# Shaping a minibinder for a bacterial host attachment protein

The target comes from Gammaproteobacteria and is described as a protein required for attachment to host cells. The sequence used here may be a single domain of it.

Target sequence: MTQYSVLVAEMARARIFTLESSETPEIENSPFLVERKTLTNSQHKASDSQLWTDTRRGANREHQGGQVAGQTTGIPHHNYDEHRENNERKANREFASEVVSDLKRVIDRHNVDRVVLCAEKQMLGFLRPELSGLPEGKVQLTEVPKDLTGLKTHELHKRLASDDLLPPSRKPRTLV

Starting minibinder, 63 residues: MSFLYPGGYEIDLDLYEKDGDLYADVTVRRGDQSIPLWRMLPEFTPEIIKKLVERAIRLHEEN

Co-folded model of the target and the binder:
Amino acid sequence: MTQYSVLVAEMARARIFTLESSETPEIENSPFLVERKTLTNSQHKASDSQLWTDTRRGANREHQGGQVAGQTTGIPHHNYDEHRENNERKANREFASEVVSDLKRVIDRHNVDRVVLCAEKQMLGFLRPELSGLPEGKVQLTEVPKDLTGLKTHELHKRLASDDLLPPSRKPRTLV
Amino acid sequence: MSFLYPGGYEIDLDLYEKDGDLYADVTVRRGDQSIPLWRMLPEFTPEIIKKLVERAIRLHEEN
Repeated sequence: MTQYSVLVAEMARARIFTLESSETPEIENSPFLVERKTLTNSQHKASDSQLWTDTRRGANREHQGGQVAGQTTGIPHHNYDEHRENNERKANREFASEVVSDLKRVIDRHNVDRVVLCAEKQMLGFLRPELSGLPEGKVQLTEVPKDLTGLKTHELHKRLASDDLLPPSRKPRTLV
Repeated sequence: MSFLYPGGYEIDLDLYEKDGDLYADVTVRRGDQSIPLWRMLPEFTPEIIKKLVERAIRLHEEN
């Protein structure tokens, strides 16, 4: 009995689903996706506002800029760009970590054994290091290098079923 | 339409037909959690709608 989860993610939002079977297939389509968790990066905007205040005014020698060795470089006009890029990468890793943490909770709670992961290449790059903690022999991971976060749930299901990544949803068996 | 359900649940229910098939968009909200469901149904009888809502609430409870 295969238990699926689907993760669709981009840099500022993610949606996590499970594929469920109906106990009453005569009165509803089955199987179907259930959206278990939606993550939005409102913390990223709050963090940017905080970083804007601190970074712009005098945080050049903060821990982010290699502060132990910073006096030996002698390229001070590049520090703003490097600090900003490092903060963005850190924020992206933190979001990816949060997404994968929630995915792991869904996997455990619903006994998931297959995950379909949909994200573009950049987002996959942040997710993969976080996914190394999944048990390889228990959870099969399939990657789809596309941002599907904008699809409605049934459109997502149909798209993945057409690629043989999920079983298709079937109409209610009770026909009138 | 929107209504309250015992246990503090708010239910949004939108029933519609498209291309000869019948559908329901159901959203169950309680506290900060909202679970949207899309379902295809064979008909819009009170019995089927009741079962749809009860299933949606169970899925919210299991989240």

The site centres on a target loop, S21 to N29, and the strand after it, F32 to R36, with the target's R109, H154, K171 and P172 around the edges. The binder meets this surface mainly with its fourth strand and its helix.

All structures and binding effects here come from computed models of the complex, not from measurements. Each variant carries a mutation in the binder and is compared with the baseline, the best design so far.

## The rim around the target's H154

What happens when W38Q replaces a tryptophan on the binder's fourth strand with glutamine?

Prediction: Binding is expected to stay about the same. The tryptophan rests against the target's H154, whereas glutamine hydrogen-bonds to that residue's backbone. The binder's Y23 also comes to lie against H154, while its L59 loses contact with the target's F32 and R36. These changes may offset one another, and the starting design remains the baseline.

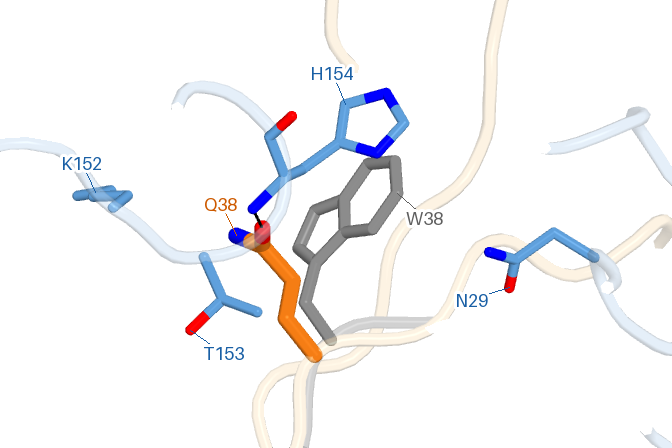
W38Q, with the old side chain in gray, the new one in orange, and target residues N29, K152, T153 and H154 in blue. Dashes in these pictures mark polar contacts in a single prediction; only those that persist from model to model count as bonds in the text.

How does a charge reversal on the second strand, K18E, fare?

Prediction: The mutation is predicted to diminish binding. Lysine has no consistent partner on the target, and glutamate gains a hydrogen bond to the target's H154. Elsewhere, however, the binder's L41, R58 and L59 lose contacts with the target's E28, E23 and F32, respectively, which may outweigh the new bond.

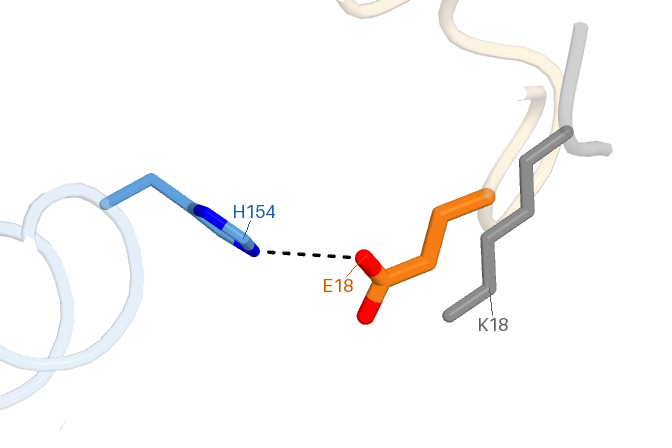
K18E beside target residue H154.

## The target's loop and its neighbouring rim

What does I48K do by placing a charge on the binder's helix?

Prediction: Predicted affinity is lower. Isoleucine lies against the target's I27, a natural pairing of nonpolar side chains. Lysine plausibly suits that neighbour less well, but the variant cannot be placed on the target with confidence, so its contacts are unknown.

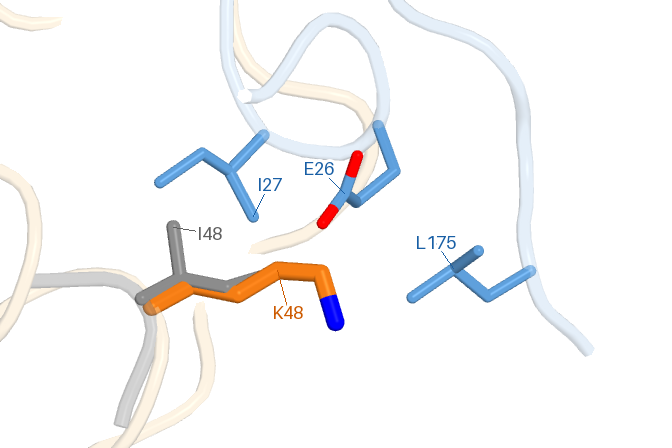
I48K with target residues E26, I27 and L175.

One helical turn along, what comes of K51R?

Prediction: Predicted affinity is essentially unchanged. Arginine keeps lysine's contact with the target's I27 and adds a hydrogen bond to the target's T24. Meanwhile the binder's L41 and R58 let go of the target's E28 and E23. The exchange brings no clear advantage, so lysine stays.

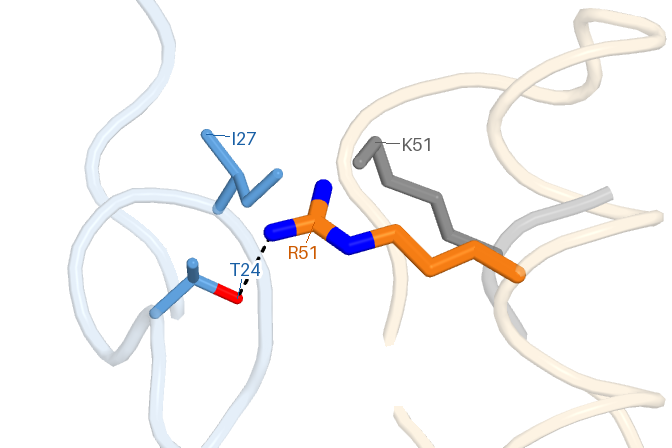
K51R with target residues T24 and I27.

Back on the fourth strand, what is the effect of a smaller nonpolar side chain, W38L?

Prediction: This variant is expected to reduce affinity. The ring that lies against the target's H154 is gone, and no reliable bound arrangement emerges. Since glutamine is tolerated in this same baseline, nonpolar character alone does not appear to be what the position needs.

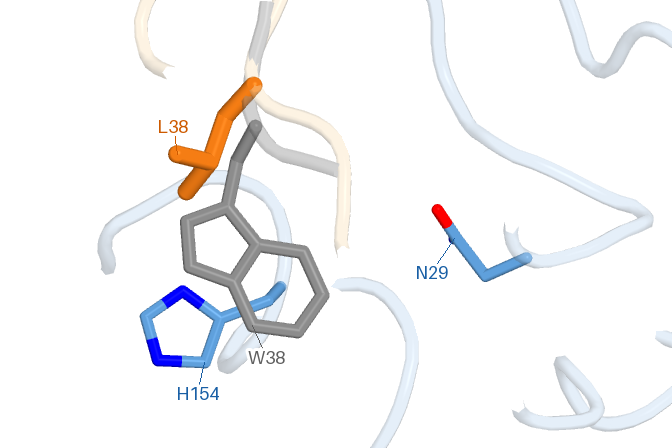
W38L with target residues N29 and H154.

## The far end of the binder's helix

What follows when E62Q removes a negative charge near the binder's C-terminus?

Prediction: The mutation is predicted to boost binding, and it enters the baseline. Both residues hydrogen-bond through their backbone to the target's R109, and the only other difference is a lost salt bridge between the binder's R58 and the target's E23. The contacts do not explain this gain.

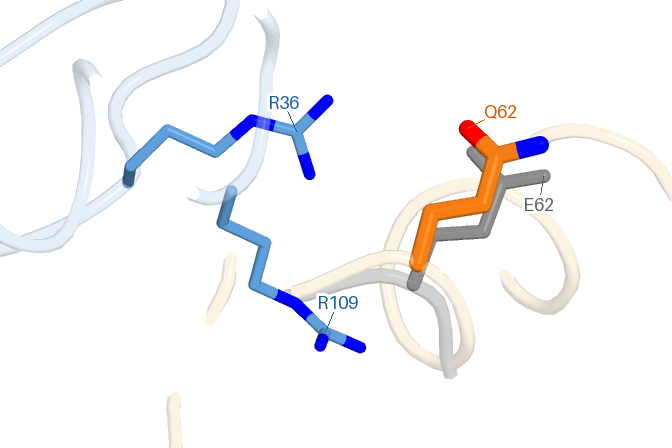
E62Q with target residues R36 and R109.

How does the interface respond to an aromatic ring on the helix, R55Y?

Prediction: The result is a predicted loss. In this baseline, arginine hydrogen-bonds to the target's T24 and forms a salt bridge with its E28. Tyrosine leans on the target's F32 instead, and the binder shifts. A long, flexible hydrogen-bond donor probably serves this polar loop better than a ring does.

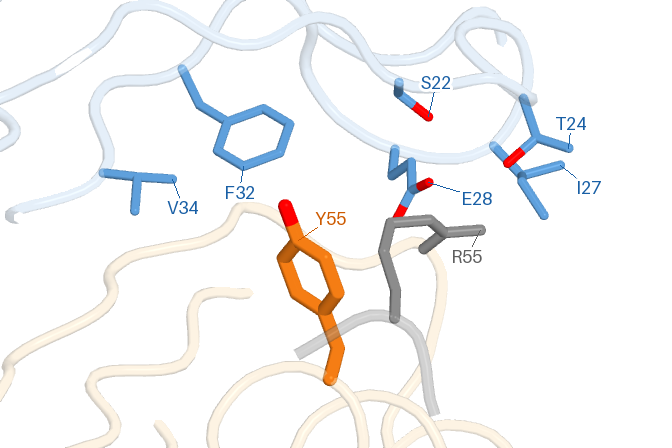
R55Y among target residues S22, T24, I27, E28, F32 and V34.

What if L59S puts a small polar residue on the next turn?

Prediction: Predicted affinity is much lower. Leucine covers the target's F32 and V34, and its backbone hydrogen-bonds to the target's R36. Serine makes no lasting contact, the binder moves, and its R39 loses hydrogen bonding to the target's N29. Leucine thus appears to be a hydrophobic anchor that also helps position the fourth strand.

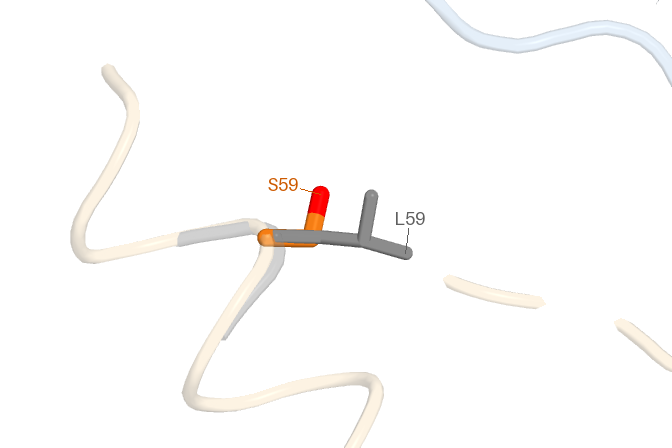
L59S, with the old binder superimposed on the new pose.

## Along the target's strand and out to the rim

What does a long, positively charged side chain do on the fourth strand, in S34R?

Prediction: It is expected to reduce affinity. Neither serine nor arginine engages the target consistently, so the contacts offer no explanation.

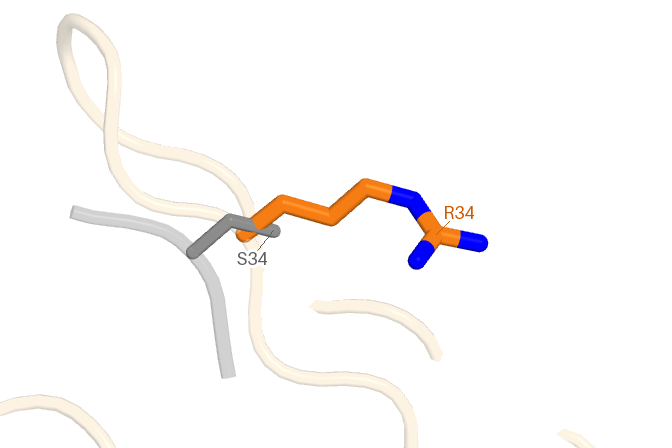
S34R, with no target residue near enough to be drawn.

Next door, what is the effect of I35V, which removes one carbon?

Prediction: A large loss is predicted. Isoleucine only grazes the target's V34, E35 and R36, yet with valine the model finds no dependable placement for the binder. The side chain may support the binder's own fold or the position of its strand, although the contacts cannot establish that.

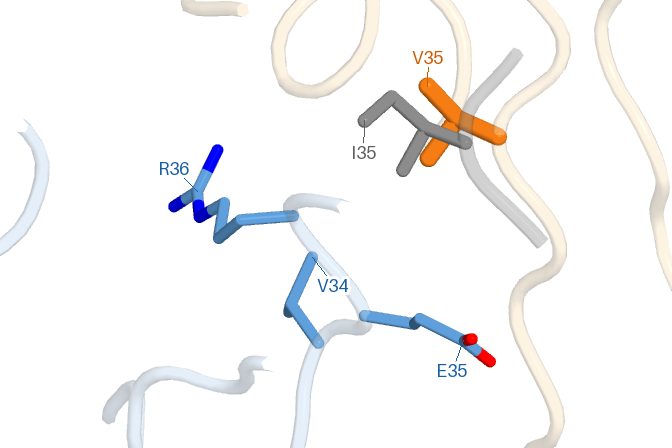
I35V with target residues V34, E35 and R36.

How does L59I fare, with the same atoms branched differently?

Prediction: The mutation is predicted to diminish binding. Isoleucine keeps the contact with the target's V34 but loses those with its F32 and R36. The penalty is milder than with serine, which suggests that nonpolar bulk does part of the job and leucine's shape does the rest.

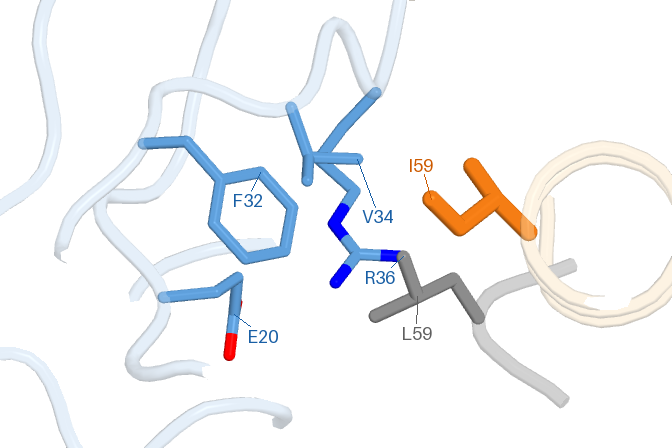
L59I with target residues E20, F32, V34 and R36.

What about a short, branched, polar residue at the rim, W38T?

Prediction: Predicted affinity is lower. Tryptophan reaches the target's H154, while threonine holds no stable contact. The longer glutamine does reach H154, so length and shape may both matter here.

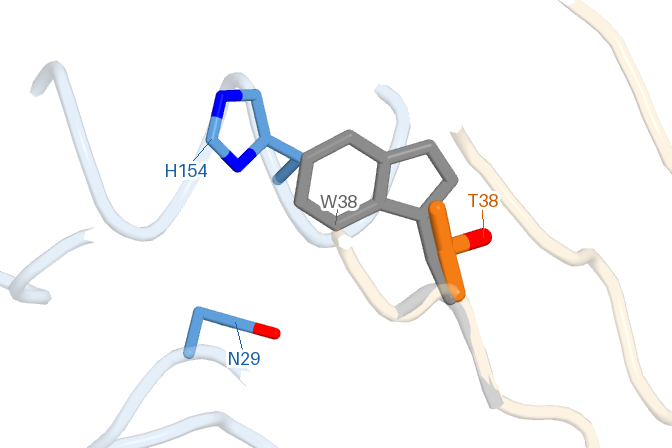
W38T with target residues N29 and H154.

What happens when I35A leaves a methyl group as the side chain?

Prediction: This is expected to reduce affinity sharply. As with valine, isoleucine's light contact with the target strand gives way to a complex too uncertain to interpret. Both smaller residues fare badly, so a position can matter far more than its direct contacts suggest. The baseline still carries only E62Q.

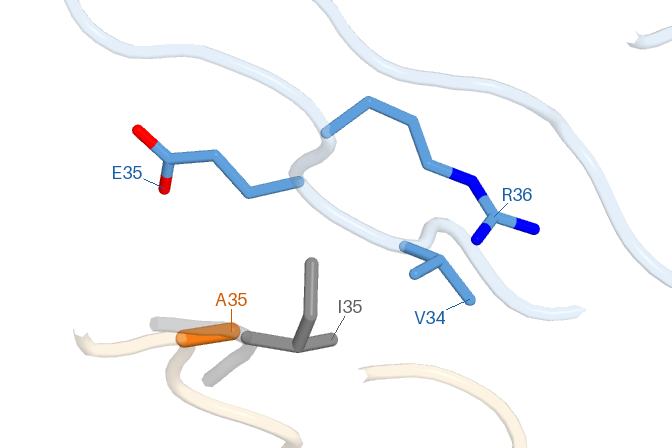
I35A with target residues V34, E35 and R36.

## Around the target's I27 and N29

What comes of exchanging a fourth-strand proline for alanine, P42A?

Prediction: The result is a large predicted gain, and the baseline becomes P42A/E62Q. Alanine retains proline's packing against the target's I27 and P172 and adds a backbone-to-backbone hydrogen bond with I27. Proline has no amide hydrogen to donate, and its ring restricts the chain. Freeing the backbone to pair with the loop is the likely benefit, even though the binder's K51 loses touch with the target's I27.

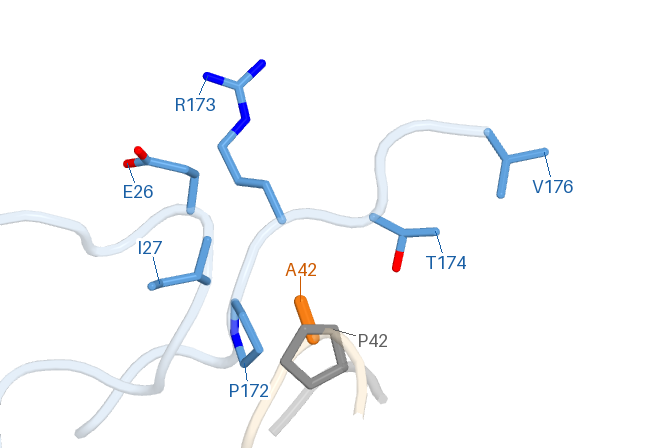
P42A with target residues E26, I27, P172, R173, T174 and V176.

How does W38Q behave in this baseline?

Prediction: Here predicted affinity is much lower. Like tryptophan, glutamine lies against the target's H154, and it also hydrogen-bonds to that residue's backbone and side chain. Elsewhere, the binder's L37 moves from the target's V34 to F32, and its L59 leaves the target's E20. These changes do not clearly account for so large a loss. A mutation that is neutral in one design can be costly in a close relative.

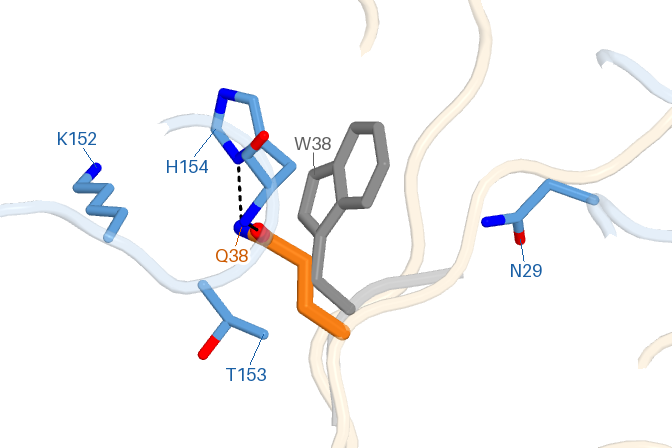
W38Q with target residues N29, K152, T153 and H154.

## The surface around the target's F32 and V34

What does histidine do on the helix, in R55H?

Prediction: It is predicted to diminish binding greatly. Arginine's contacts with the target's T24 and E28 give way to packing against its F32, which the binder's L59 no longer touches. Histidine is shorter and mostly uncharged at neutral pH, and like tyrosine it seems unable to replace arginine's polar links to the loop.

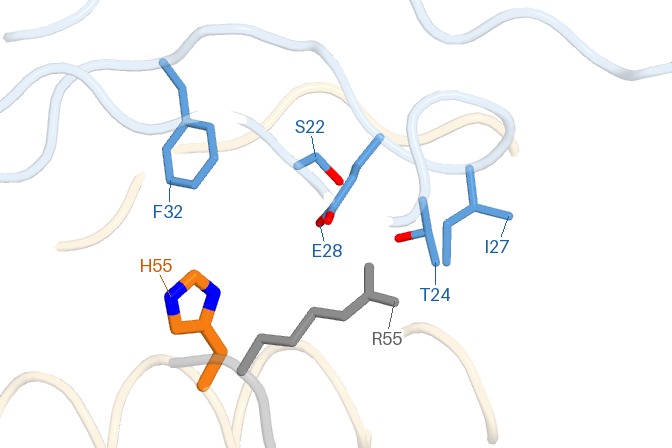
R55H with target residues S22, T24, I27, E28 and F32.

What if L59R brings a long, charged side chain to this surface?

Prediction: A large predicted loss follows. Leucine now touches the target's E20, F32 and V34, with a backbone hydrogen bond to its R36. Arginine retains only V34, and the binder's P36, L37 and R39 also lose contacts. As serine and isoleucine suggest, this patch appears to favor a closely fitting nonpolar residue.

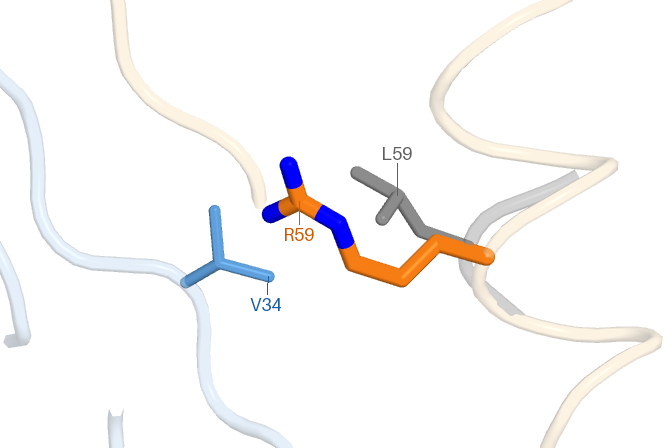
L59R beside target residue V34, with the old binder superimposed on the new pose.

What is the effect of P36S on the fourth strand?

Prediction: The mutation is expected to enhance affinity, and it joins the baseline. Proline rests against the target's E35, whereas serine pairs with it backbone to backbone, so the gain plausibly comes from the freed main chain. The binder's I35 settles onto the target's V34 as its L37 moves to F32. The binder's R55 trades its bonds to the target's T24 and E28 for one to the backbone of the target's S21, suggesting that its salt bridge is dispensable.

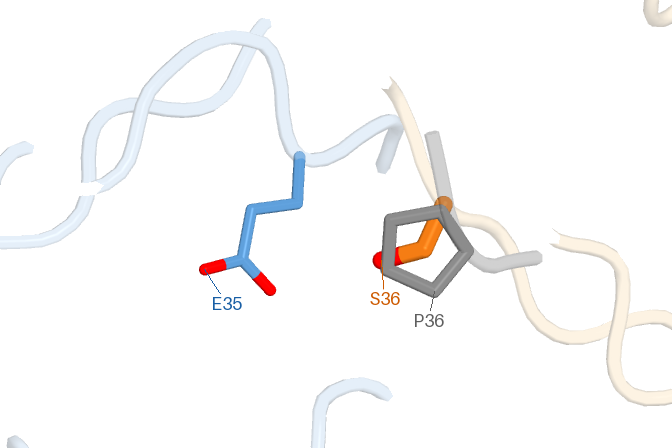
P36S beside target residue E35.

How does an aromatic residue in the middle of that strand, R39Y, fare?

Prediction: Predicted affinity is lower, and arginine stays. Tyrosine preserves the packing against the target's E28 and F32, but loses the salt bridge to E28 and the hydrogen bonds to the target's N29. Arginine's charged, hydrogen-bonding tip probably supplies what packing alone cannot.

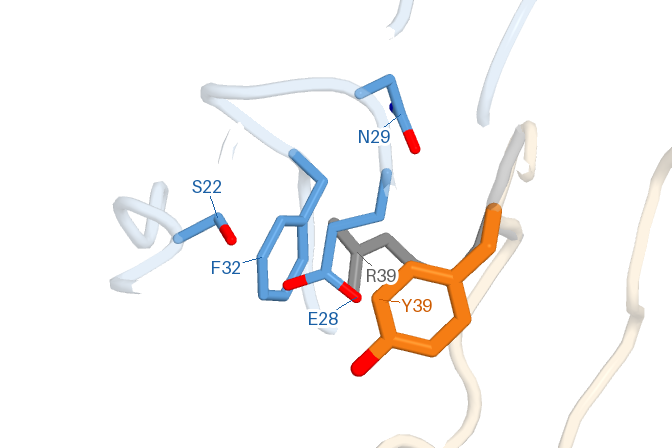
R39Y with target residues S22, E28, N29 and F32.

## The interface as a whole

The best design is P36S/P42A/E62Q. Its interface is modelled with confidence, and its predicted binding is far better than that of the starting design.

Final sequence: MSFLYPGGYEIDLDLYEKDGDLYADVTVRRGDQSISLWRMLAEFTPEIIKKLVERAIRLHEQN

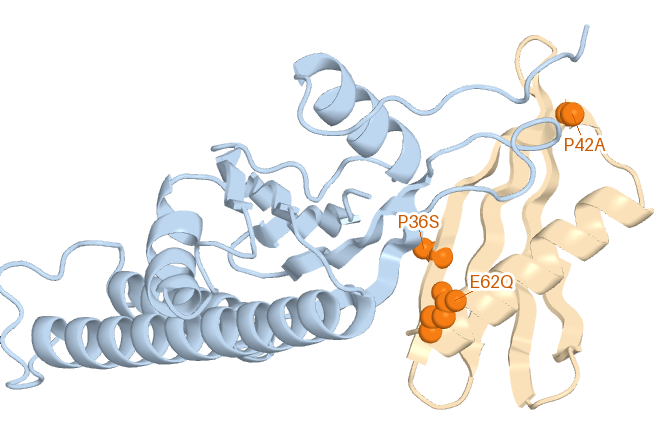
The final complex, with the target in pale blue, the binder in pale orange and the side chains of P36S/P42A/E62Q as orange spheres.

What, then, does this target want from a binder? The predictions favor a strand whose backbone is free to hydrogen-bond. The binder's S36, M40 and A42 pair with the backbone of the target's E35, N29 and I27, respectively, and the small residues tried at 36 and 42 are preferred to proline.

Around that strand, they favor leucine at binder position 59 over the target's F32 and V34, a full-sized isoleucine at 35, and a nonpolar isoleucine at 48 beside the target's I27. Arginines at binder positions 39 and 55 suit the acidic, polar loop, and tryptophan at 38 is the most dependable partner for the target's H154. Glutamine is preferred to glutamate at binder position 62, for reasons the contacts leave open.

On the binder, the predictions argue against shrinking I35 or W38, changing the shape or polarity of L59, replacing R39 or R55 with a ring, and making the charge changes K18E, S34R or I48K. Added side-chain hydrogen bonds at the rim bring no predicted gain in these variants, while new backbone pairing along the fourth strand comes with higher predicted affinity.